Reshaping a minibinder for a PadR family regulator

A tryptophan on a strand is the most distinctive residue of this site, which also offers tyrosines, arginines and a loop with adjacent prolines. The target is a PadR family transcriptional regulator from Actinomycetes, and the binder is a helical miniprotein of 80 residues.

Target sequence: MEPGVTGKTDAGKAESQLRKGVLEYCVLALLRDGPRYGVELLGVLGAVRVMATSQGTIYPLLARLRRDGLVDTSWQESPSGPPRRYYALTASGRTALEEFITIWPYFRDAVDSFIADTPGDSA

Starting binder sequence: PPPLTPVERYQRWKKALGNRTLIRAARRFARRQGIPIPEAARNLDDVTDDDVDAFLEMLFGFGGGSFWDELYRLAARRRR

Predicted complex (target, then binder):
């Protein structure tokens, strides 16, 4: 056993922290065009590698969004299986999403400017 | 009388069984299936209706019909 061998795969830590900061707005964006249920949201996010998340993350997030008034929920019938809980944006949810869309390019550009590589461009 | 729809059945079960019973059944199922238990479901005394709905929705989706059938059997026993 090698107890001191850790940290070589910490590249995922930065990715995880970045995803944690934006995940709720990506979820709100996915709801912009209509209601969706949790399994559907997981599937769409999972198709984008850096945005893939688990049931253990997305369902508590959805509960928080509902408590904060950014989404509403309804149970919908299914033909023979358990019901589905659909999530839809509220007016407040749309406002929060629009605020994020407004600020995101400035945040993105600021980060890029701090980490920019200038030597290659001058050569 | 017409049979209950899945939504009507779930709401009736939730009212009849209570949040504590539902969360206990959900945690037992999740442990058997190796499904992670969310933080909100670890403290049975503080769980909200939204926490119950979120956890059960997760198990309905992830566990398919298996957890739904387990709840059906539990509710049938309580009906007496």
């Amino acid at each position: 056993m090698e107890p001191g061998v850790t940290g070589k795969t910490d590249a995922g830590k930065a990715e995880s922290q970045l995803r944690k900061g934006v995940l709720e707005y990506c979820v709100l964006a996915l709801l912009r065009d209509g209601p969706r249920y949790g399994v559907e949201l997981l599937g769409v996010l999972g198709a984008v590698r850096v945005m893939a998340t688990s049931q253990g993350t997305i369902y508590p997030l959805l509960a928080r969004l509902r408590r904060d008034g950014l989404v509403d929920t309804s149970w919908q019938e299914s033909p023979s299986g358990p019901p589905r809980r659909y999530y839809a944006l509220t007016a407040s949810g749309r406002t929060a999403l629009e605020e994020f869309i407004t600020i995101w390019p400035y945040f993105r550009d600021a980060v890029d400017s701090f980490i920019a590589d200038t030597p290659g461009d001058s050569a | 009388p017409p049979p209950l729809t899945p939504v009507e059945r779930y709401q009736r079960w939730k009212k009849a069984l209570g949040n504590r019973t539902l969360i206990r059944a959900a945690r037992r199922f999740a442990r058997r299936q190796g499904i992670p238990i969310p933080e909100a479901a670890r403290n049975l005394d503080d769980v909200t209706d939204d926490d119950v709905d979120a956890f059960l929705e997760m198990l309905f989706g992830f566990g398919g019909g298996s957890f739904w059938d387990e709840l059906y059997r539990l509710a049938a026993r309580r009906r007496r």

The tryptophan is target W75, and at the start the binder's V7, Y10, D53 and F60 gather around it. Binder helix 3 presents acidic side chains to target R66 and R85, while W68 on helix 4 rests against target P82 and P83. Residues belong to the binder unless marked as the target's.

Nothing here is measured in a lab: every structure and outcome is a computed prediction. Each design is made from the best so far, called the incumbent, and is compared with it.

Design 1. G65N is predicted to strengthen binding. The glycine, on helix 4, has no lasting contact with the target, whereas the asparagine grazes target G81 and P82. So light a touch explains little, though replacing a flexible glycine may also steady this part of the binder. This design becomes the incumbent.

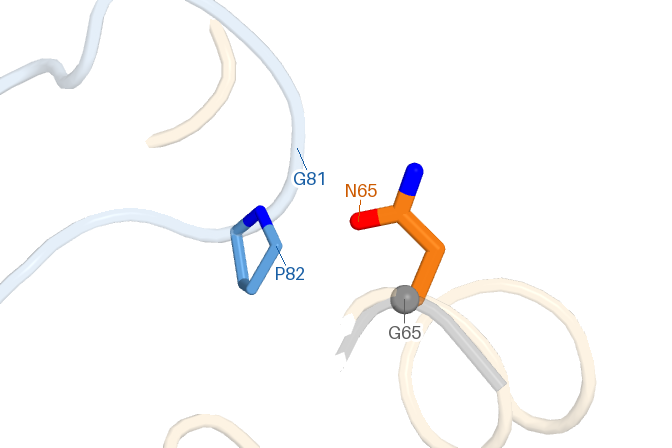
G65N beside target G81 and P82, with the old side chain in gray, the new one in orange and target residues in blue. Here and below, any dashes link polar atoms that lie close in one sampled model; only those that persist from model to model count as bonds in the text.

Design 2. With D50E and E57A, the binder ranks far worse. In the incumbent's helix 3, D50 forms salt bridges with target R66 and R85, while E57 hydrogen bonds to target Y87 and the backbone of target G38. The variant cannot be placed reliably, so its contacts are unknown, and neither mutation can be blamed individually. Both are dropped.

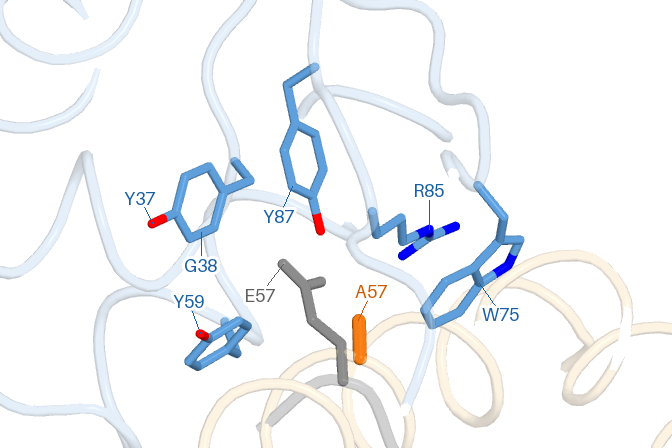
E57A, overlaid on the earlier design's pose, near target G38, Y59, W75, R85 and Y87.

Design 3. D50Y makes predicted binding much weaker. Tyrosine cannot reproduce the aspartate's salt bridges to target R66 and R85, and no dependable bound arrangement emerges. The ring may be too bulky here, or the interface may rely on that negative charge at this stage. The incumbent keeps D50.

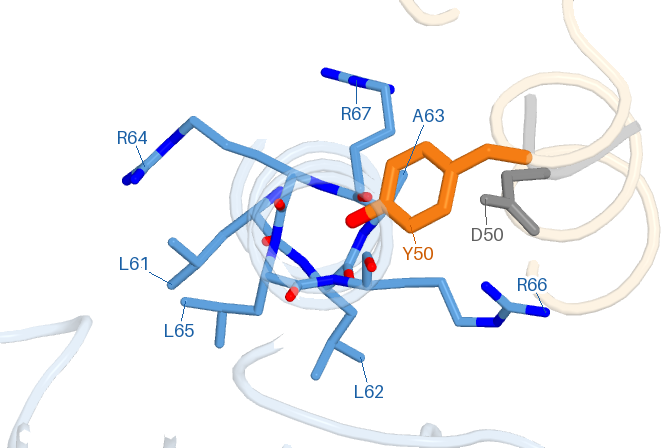
D50Y, superimposed on the earlier design's pose, with target A63, R66, R67 and their neighbors.

Design 4. W68I greatly reduces predicted binding. The tryptophan on helix 4 lies against target G81, P82 and P83, but with isoleucine the binder's position becomes uncertain. Flat aromatic rings often stack well on prolines, and a smaller, branched side chain probably cannot cover this loop in the same way. W68 stays.

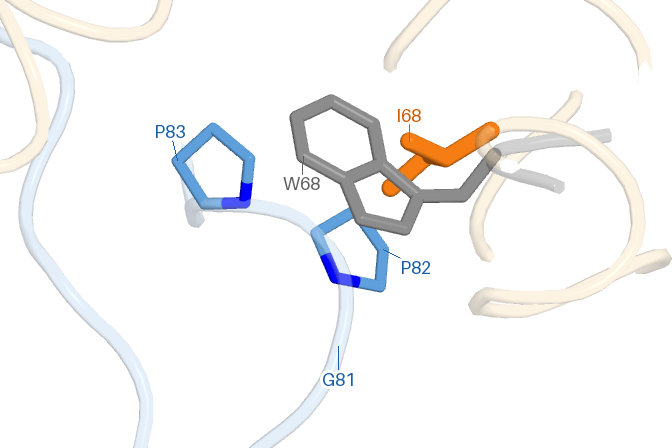
W68I, placed on the earlier design's pose, beside target G81, P82 and P83.

Design 5. Q11R and D51E together rank worse. On helix 1, Q11 brushes target W75, while the arginine finds no regular partner. On helix 3, D51 has a salt bridge to target R67, which the longer glutamate exchanges for a faint contact with target A63. V7 also loses its packing against target Q76. The missing salt bridge is a plausible cause, although the mutations are not tested separately. Neither is kept.

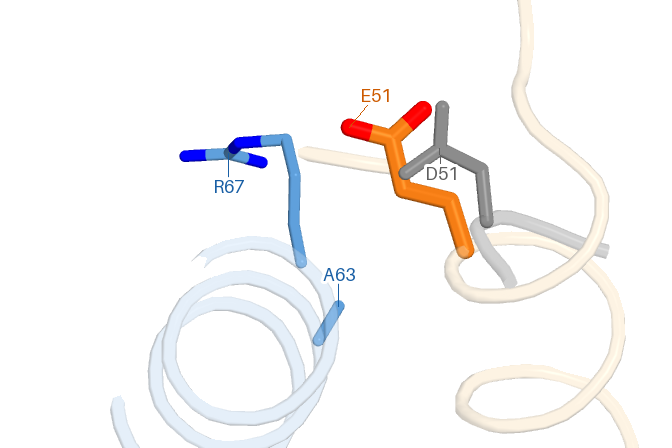
D51E with target A63 and R67.

Design 6. E57R is predicted to weaken binding sharply. The glutamate sits among target Y59, W75, R85 and Y87, and the arginine variant yields no trustworthy complex. A long, positive side chain is probably a poor neighbor for target R85, and it cannot accept hydrogen bonds as glutamate does. The incumbent stands.

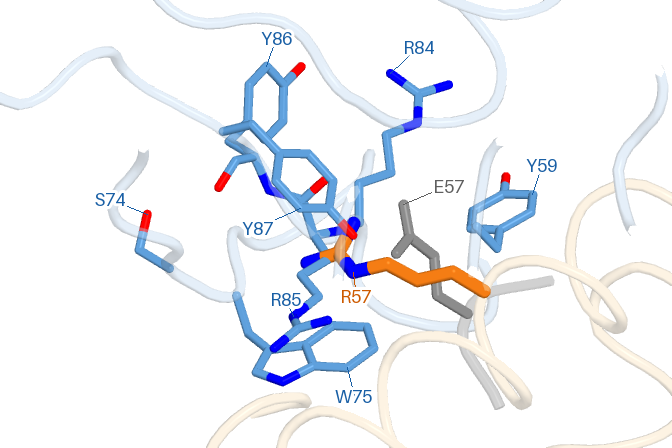
E57R, overlaid on the earlier design's pose, among target Y59, W75, R84, R85 and Y87.

Design 7. With A54D, predicted binding is much stronger. The alanine on helix 3 only skims target Y59, A63 and R85. Aspartate settles against target A63 and R66 and forms salt bridges with target R66 and R85. Nearby, D51 gains a salt bridge to target R66 and G61 a backbone hydrogen bond to target Q55, while D50 lets go of target R85. The likely benefit is a negative charge well placed for both arginines. This is the new incumbent.

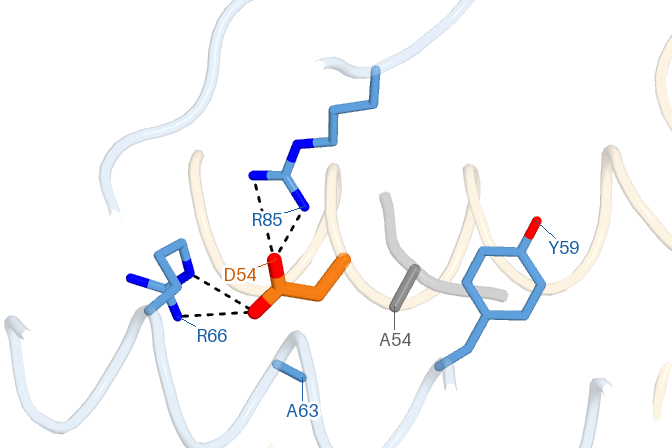
A54D with target Y59, A63, R66 and R85.

Design 8. P6A combined with E57A improves predicted binding. On helix 1, A6 keeps the proline's contact with target P83 and adds a backbone hydrogen bond to target E77, plausibly because alanine has the amide hydrogen that proline lacks. A57 still meets target W75 and R85 but gives up target Y59 and Y87, and G61 loses its bond to target Q55. E57A also appears in design 2, so its effect may depend on context, with D54 now supplying charge near target R85. The credit cannot be divided, and both mutations carry forward.

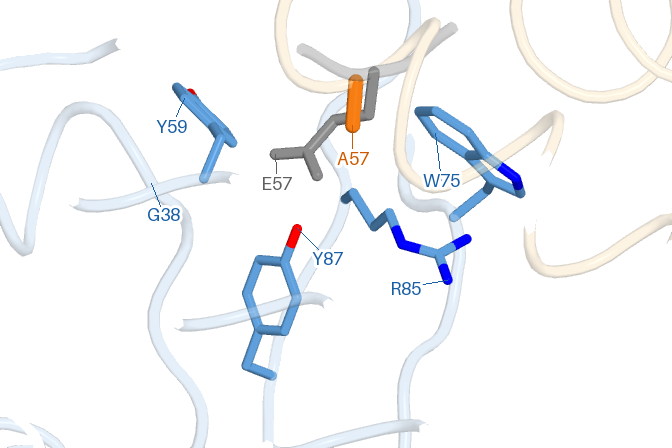
E57A with target G38, Y59, W75, R85 and Y87.

Design 9. G61D leaves predicted binding about unchanged. The glycine on helix 3 lightly touches target V39, Q55 and Y59. Aspartate presses against target V39 and Y59 and hydrogen bonds to the latter. Elsewhere, F60 reaches target P83, but D54 loses packing against target R66. These changes may offset one another, and the incumbent is retained.

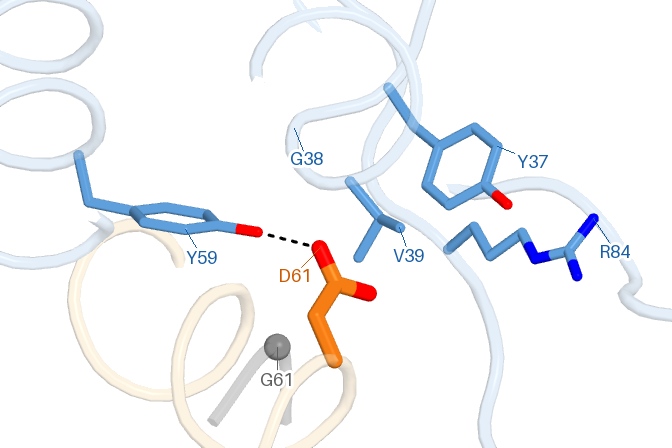
G61D near target Y37, G38, V39, Y59 and R84.

Design 10. D50S ranks about level with the incumbent. Serine still leans on target R66 but loses the salt bridge. With D54 also pairing with that arginine, the charge at position 50 appears dispensable. The mutation is not adopted.

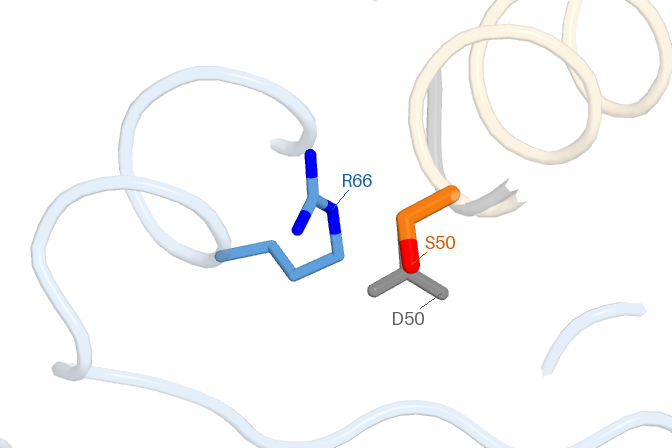
D50S beside target R66.

Design 11. After T21E, predicted binding is essentially the same. Neither side chain at this helix 2 position makes lasting contact with the target, which probably explains the indifference. F62 gains packing against target G56 without evident benefit, and T21 remains.

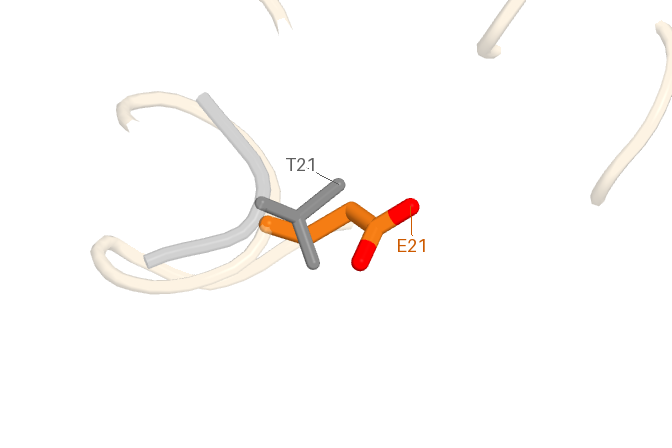
T21E, with no target residue near enough to be drawn.

Design 12. V7S with F60Y is predicted to weaken binding greatly. V7 on helix 1 nestles against target W75, Q76 and E77. Serine keeps the backbone hydrogen bond to target E77, adds another bond to it and touches target P83, but surrenders the valine's packing. Y60, like F60, meets target W75 and P82. Elsewhere, Y10 parts from target P83 and A57 from target W75. Reduced nonpolar cover for that tryptophan may be responsible, though the new hydroxyl on Y60 could also be costly. Both mutations are discarded.

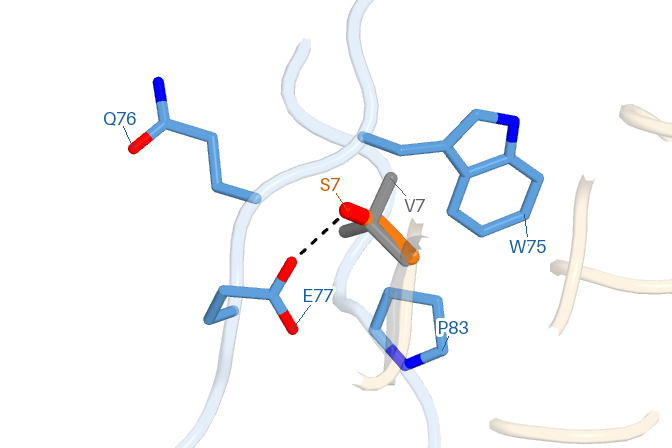
V7S with target W75, Q76, E77 and P83.

Design 13. A26G, L56F, G61D and Y72S together rank better. Positions 26 and 72 have no regular target contact before or after, and F56 gains only a glancing one with target W75. D61 again fits against target V39 and Y59, hydrogen bonding to the tyrosine. New packing joins V7 to target P83, P36 to target G56 and A57 to target Y59, while A6 and Y10 leave target P83 and D51 loses its salt bridge to target R66. Since G61D alone is neutral in design 9, the gain seems to need at least one of its companions. All four enter the incumbent.

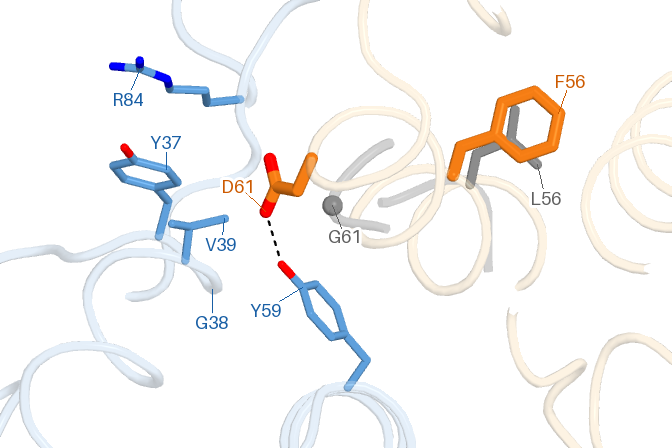
G61D and L56F, with target Y37, G38, V39, Y59 and R84.

Design 14. With F62V, predicted binding is about unchanged. The phenylalanine on helix 3 spans target V39, L42, Q55 and Y59, whereas valine reaches only target Q55. The contacts do not explain why so much packing can go at no apparent cost. The incumbent keeps F62.

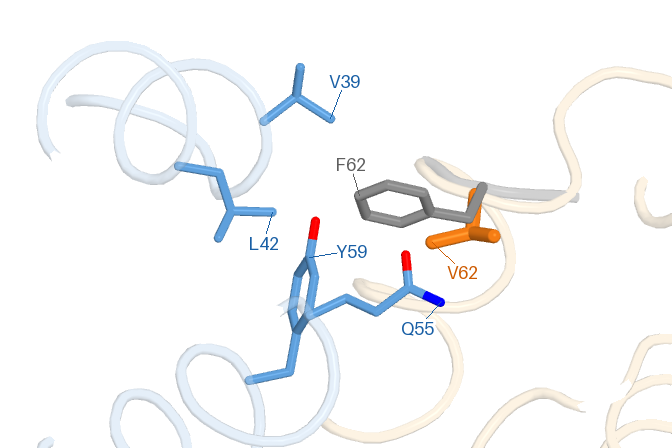
F62V with target V39, L42, Q55 and Y59.

Design 15. The combination of I35W, A57R, F62W and G64D ranks far worse. Where A57 fits against target Y59 and R85, arginine adds hydrogen bonds to target Y87 and the backbone of target Y59, but brings its positive charge close to target R85. W62 hydrogen bonds to target Q55 while losing target V39 and L42. In the loops, W35 loses a faint contact with target Q55, and D64 merely brushes target P82, as the glycine does. Repulsion at position 57 would agree with design 6, though it is not isolated here. None of these mutations is kept.

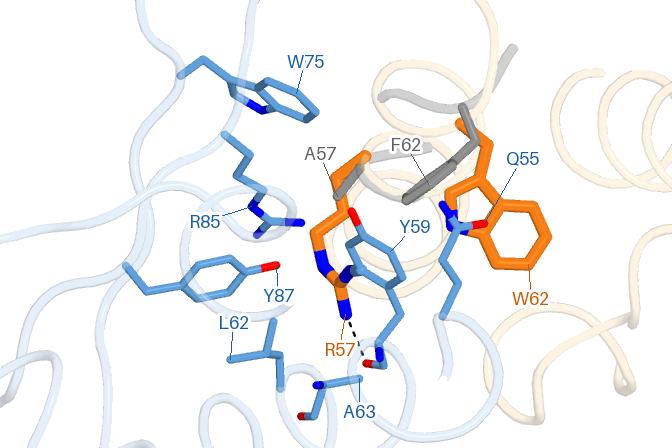
A57R and F62W near target Q55, Y59, W75, R85 and Y87.

Design 16. D50R, D51E, F56S and A57S reduce predicted binding. R50 replaces a salt bridge to target R66 with a like charge beside it, and E51 only skims target R66 and R67. S56 loses the light touch on target W75, while S57 exchanges target Y59 for target W75. V7, P36 and M58 also shed packing. Charge repulsion is one reasonable suspect among several, and the incumbent stays.

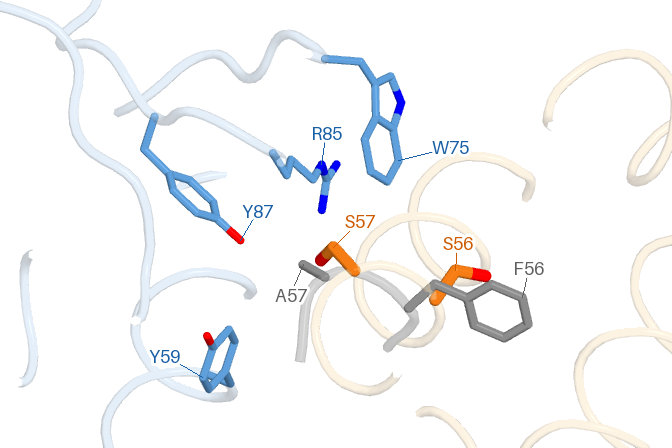
A57S and F56S with target Y59, W75, R85 and Y87.

Design 17. D50E makes no appreciable difference to predicted binding. Glutamate stays against target R66 without the aspartate's salt bridge. As with serine in design 10, that bridge seems optional when D54 is present. D50 is retained.

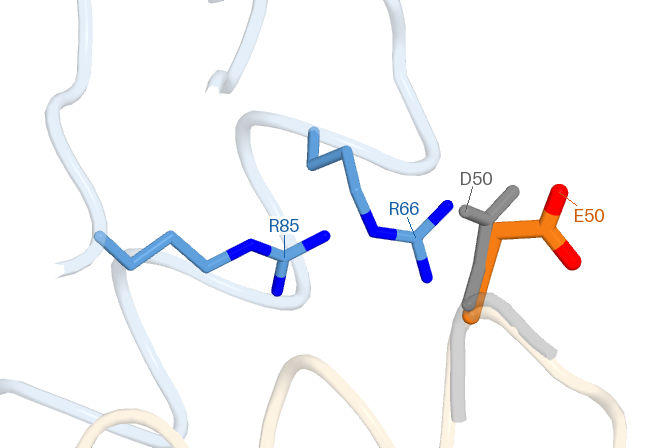
D50E beside target R66 and R85.

Design 18. A6I with D61S ranks about the same as the incumbent. I6 preserves the backbone hydrogen bond to target E77 and adds packing against target S80 and P83. S61 keeps the hydrogen bond to target Y59 but no longer reaches target V39. D51 and D53 gain salt bridges to target R66 and R85, respectively, while V7, P36 and M58 lose some packing. Gains and losses may balance, and neither mutation is adopted.

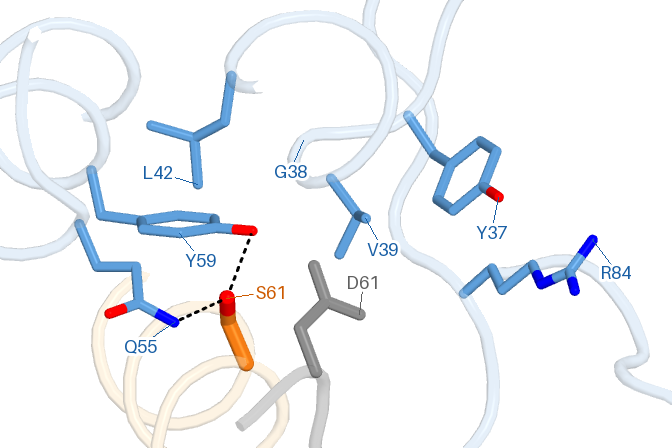
D61S near target V39, L42, Q55 and Y59.

The best overall is design 13, which carries P6A, A26G, A54D, L56F, E57A, G61D, G65N and Y72S. It ranks far better than the starting binder, and its interface is predicted with confidence.

Final binder sequence: PPPLTAVERYQRWKKALGNRTLIRAGRRFARRQGIPIPEAARNLDDVTDDDVDDFFAMLFDFGGNSFWDELSRLAARRRR

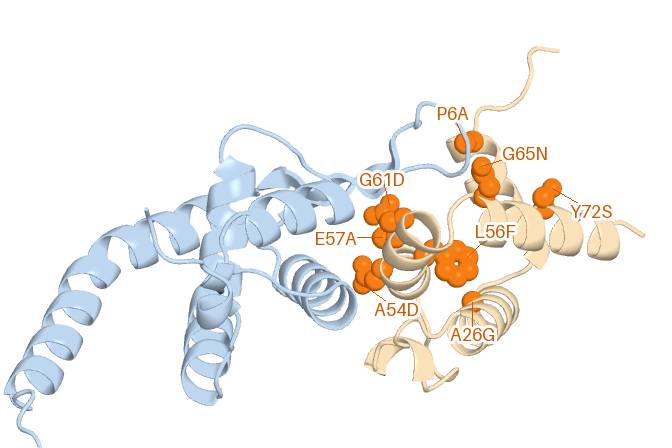
The whole final complex, with the target in pale blue, the binder in pale orange and side chains that differ from the start as orange spheres.

Against this target, the predictions favor an acidic face on helix 3 opposite target R66 and R85. Aspartate at position 54 has the clearest support, giving a large predicted gain by itself. With it present, position 50 accepts aspartate, glutamate or serine, and a small alanine serves at position 57.

They also favor nonpolar cover for target W75 and the loop from target G81 to P83. Position 68 appears to need a broad aromatic ring such as tryptophan, and V7 and F60 are best kept, though they are only tested as a pair. At position 6, either alanine or isoleucine allows a backbone hydrogen bond to target E77, and at position 65 asparagine is preferred to glycine. The patch around target Y59 looks more forgiving: aspartate or serine at position 61 can hydrogen bond to it, and position 62 tolerates valine as well as phenylalanine.

The predictions argue against arginine at position 57 and probably at position 50, where it faces the target's own arginines. They also disfavor tyrosine at position 50, isoleucine at position 68, and making positions 7 and 60 more polar together. Extra hydrogen bonds appear to be poor compensation when they come with like charges side by side or with lost packing around target W75.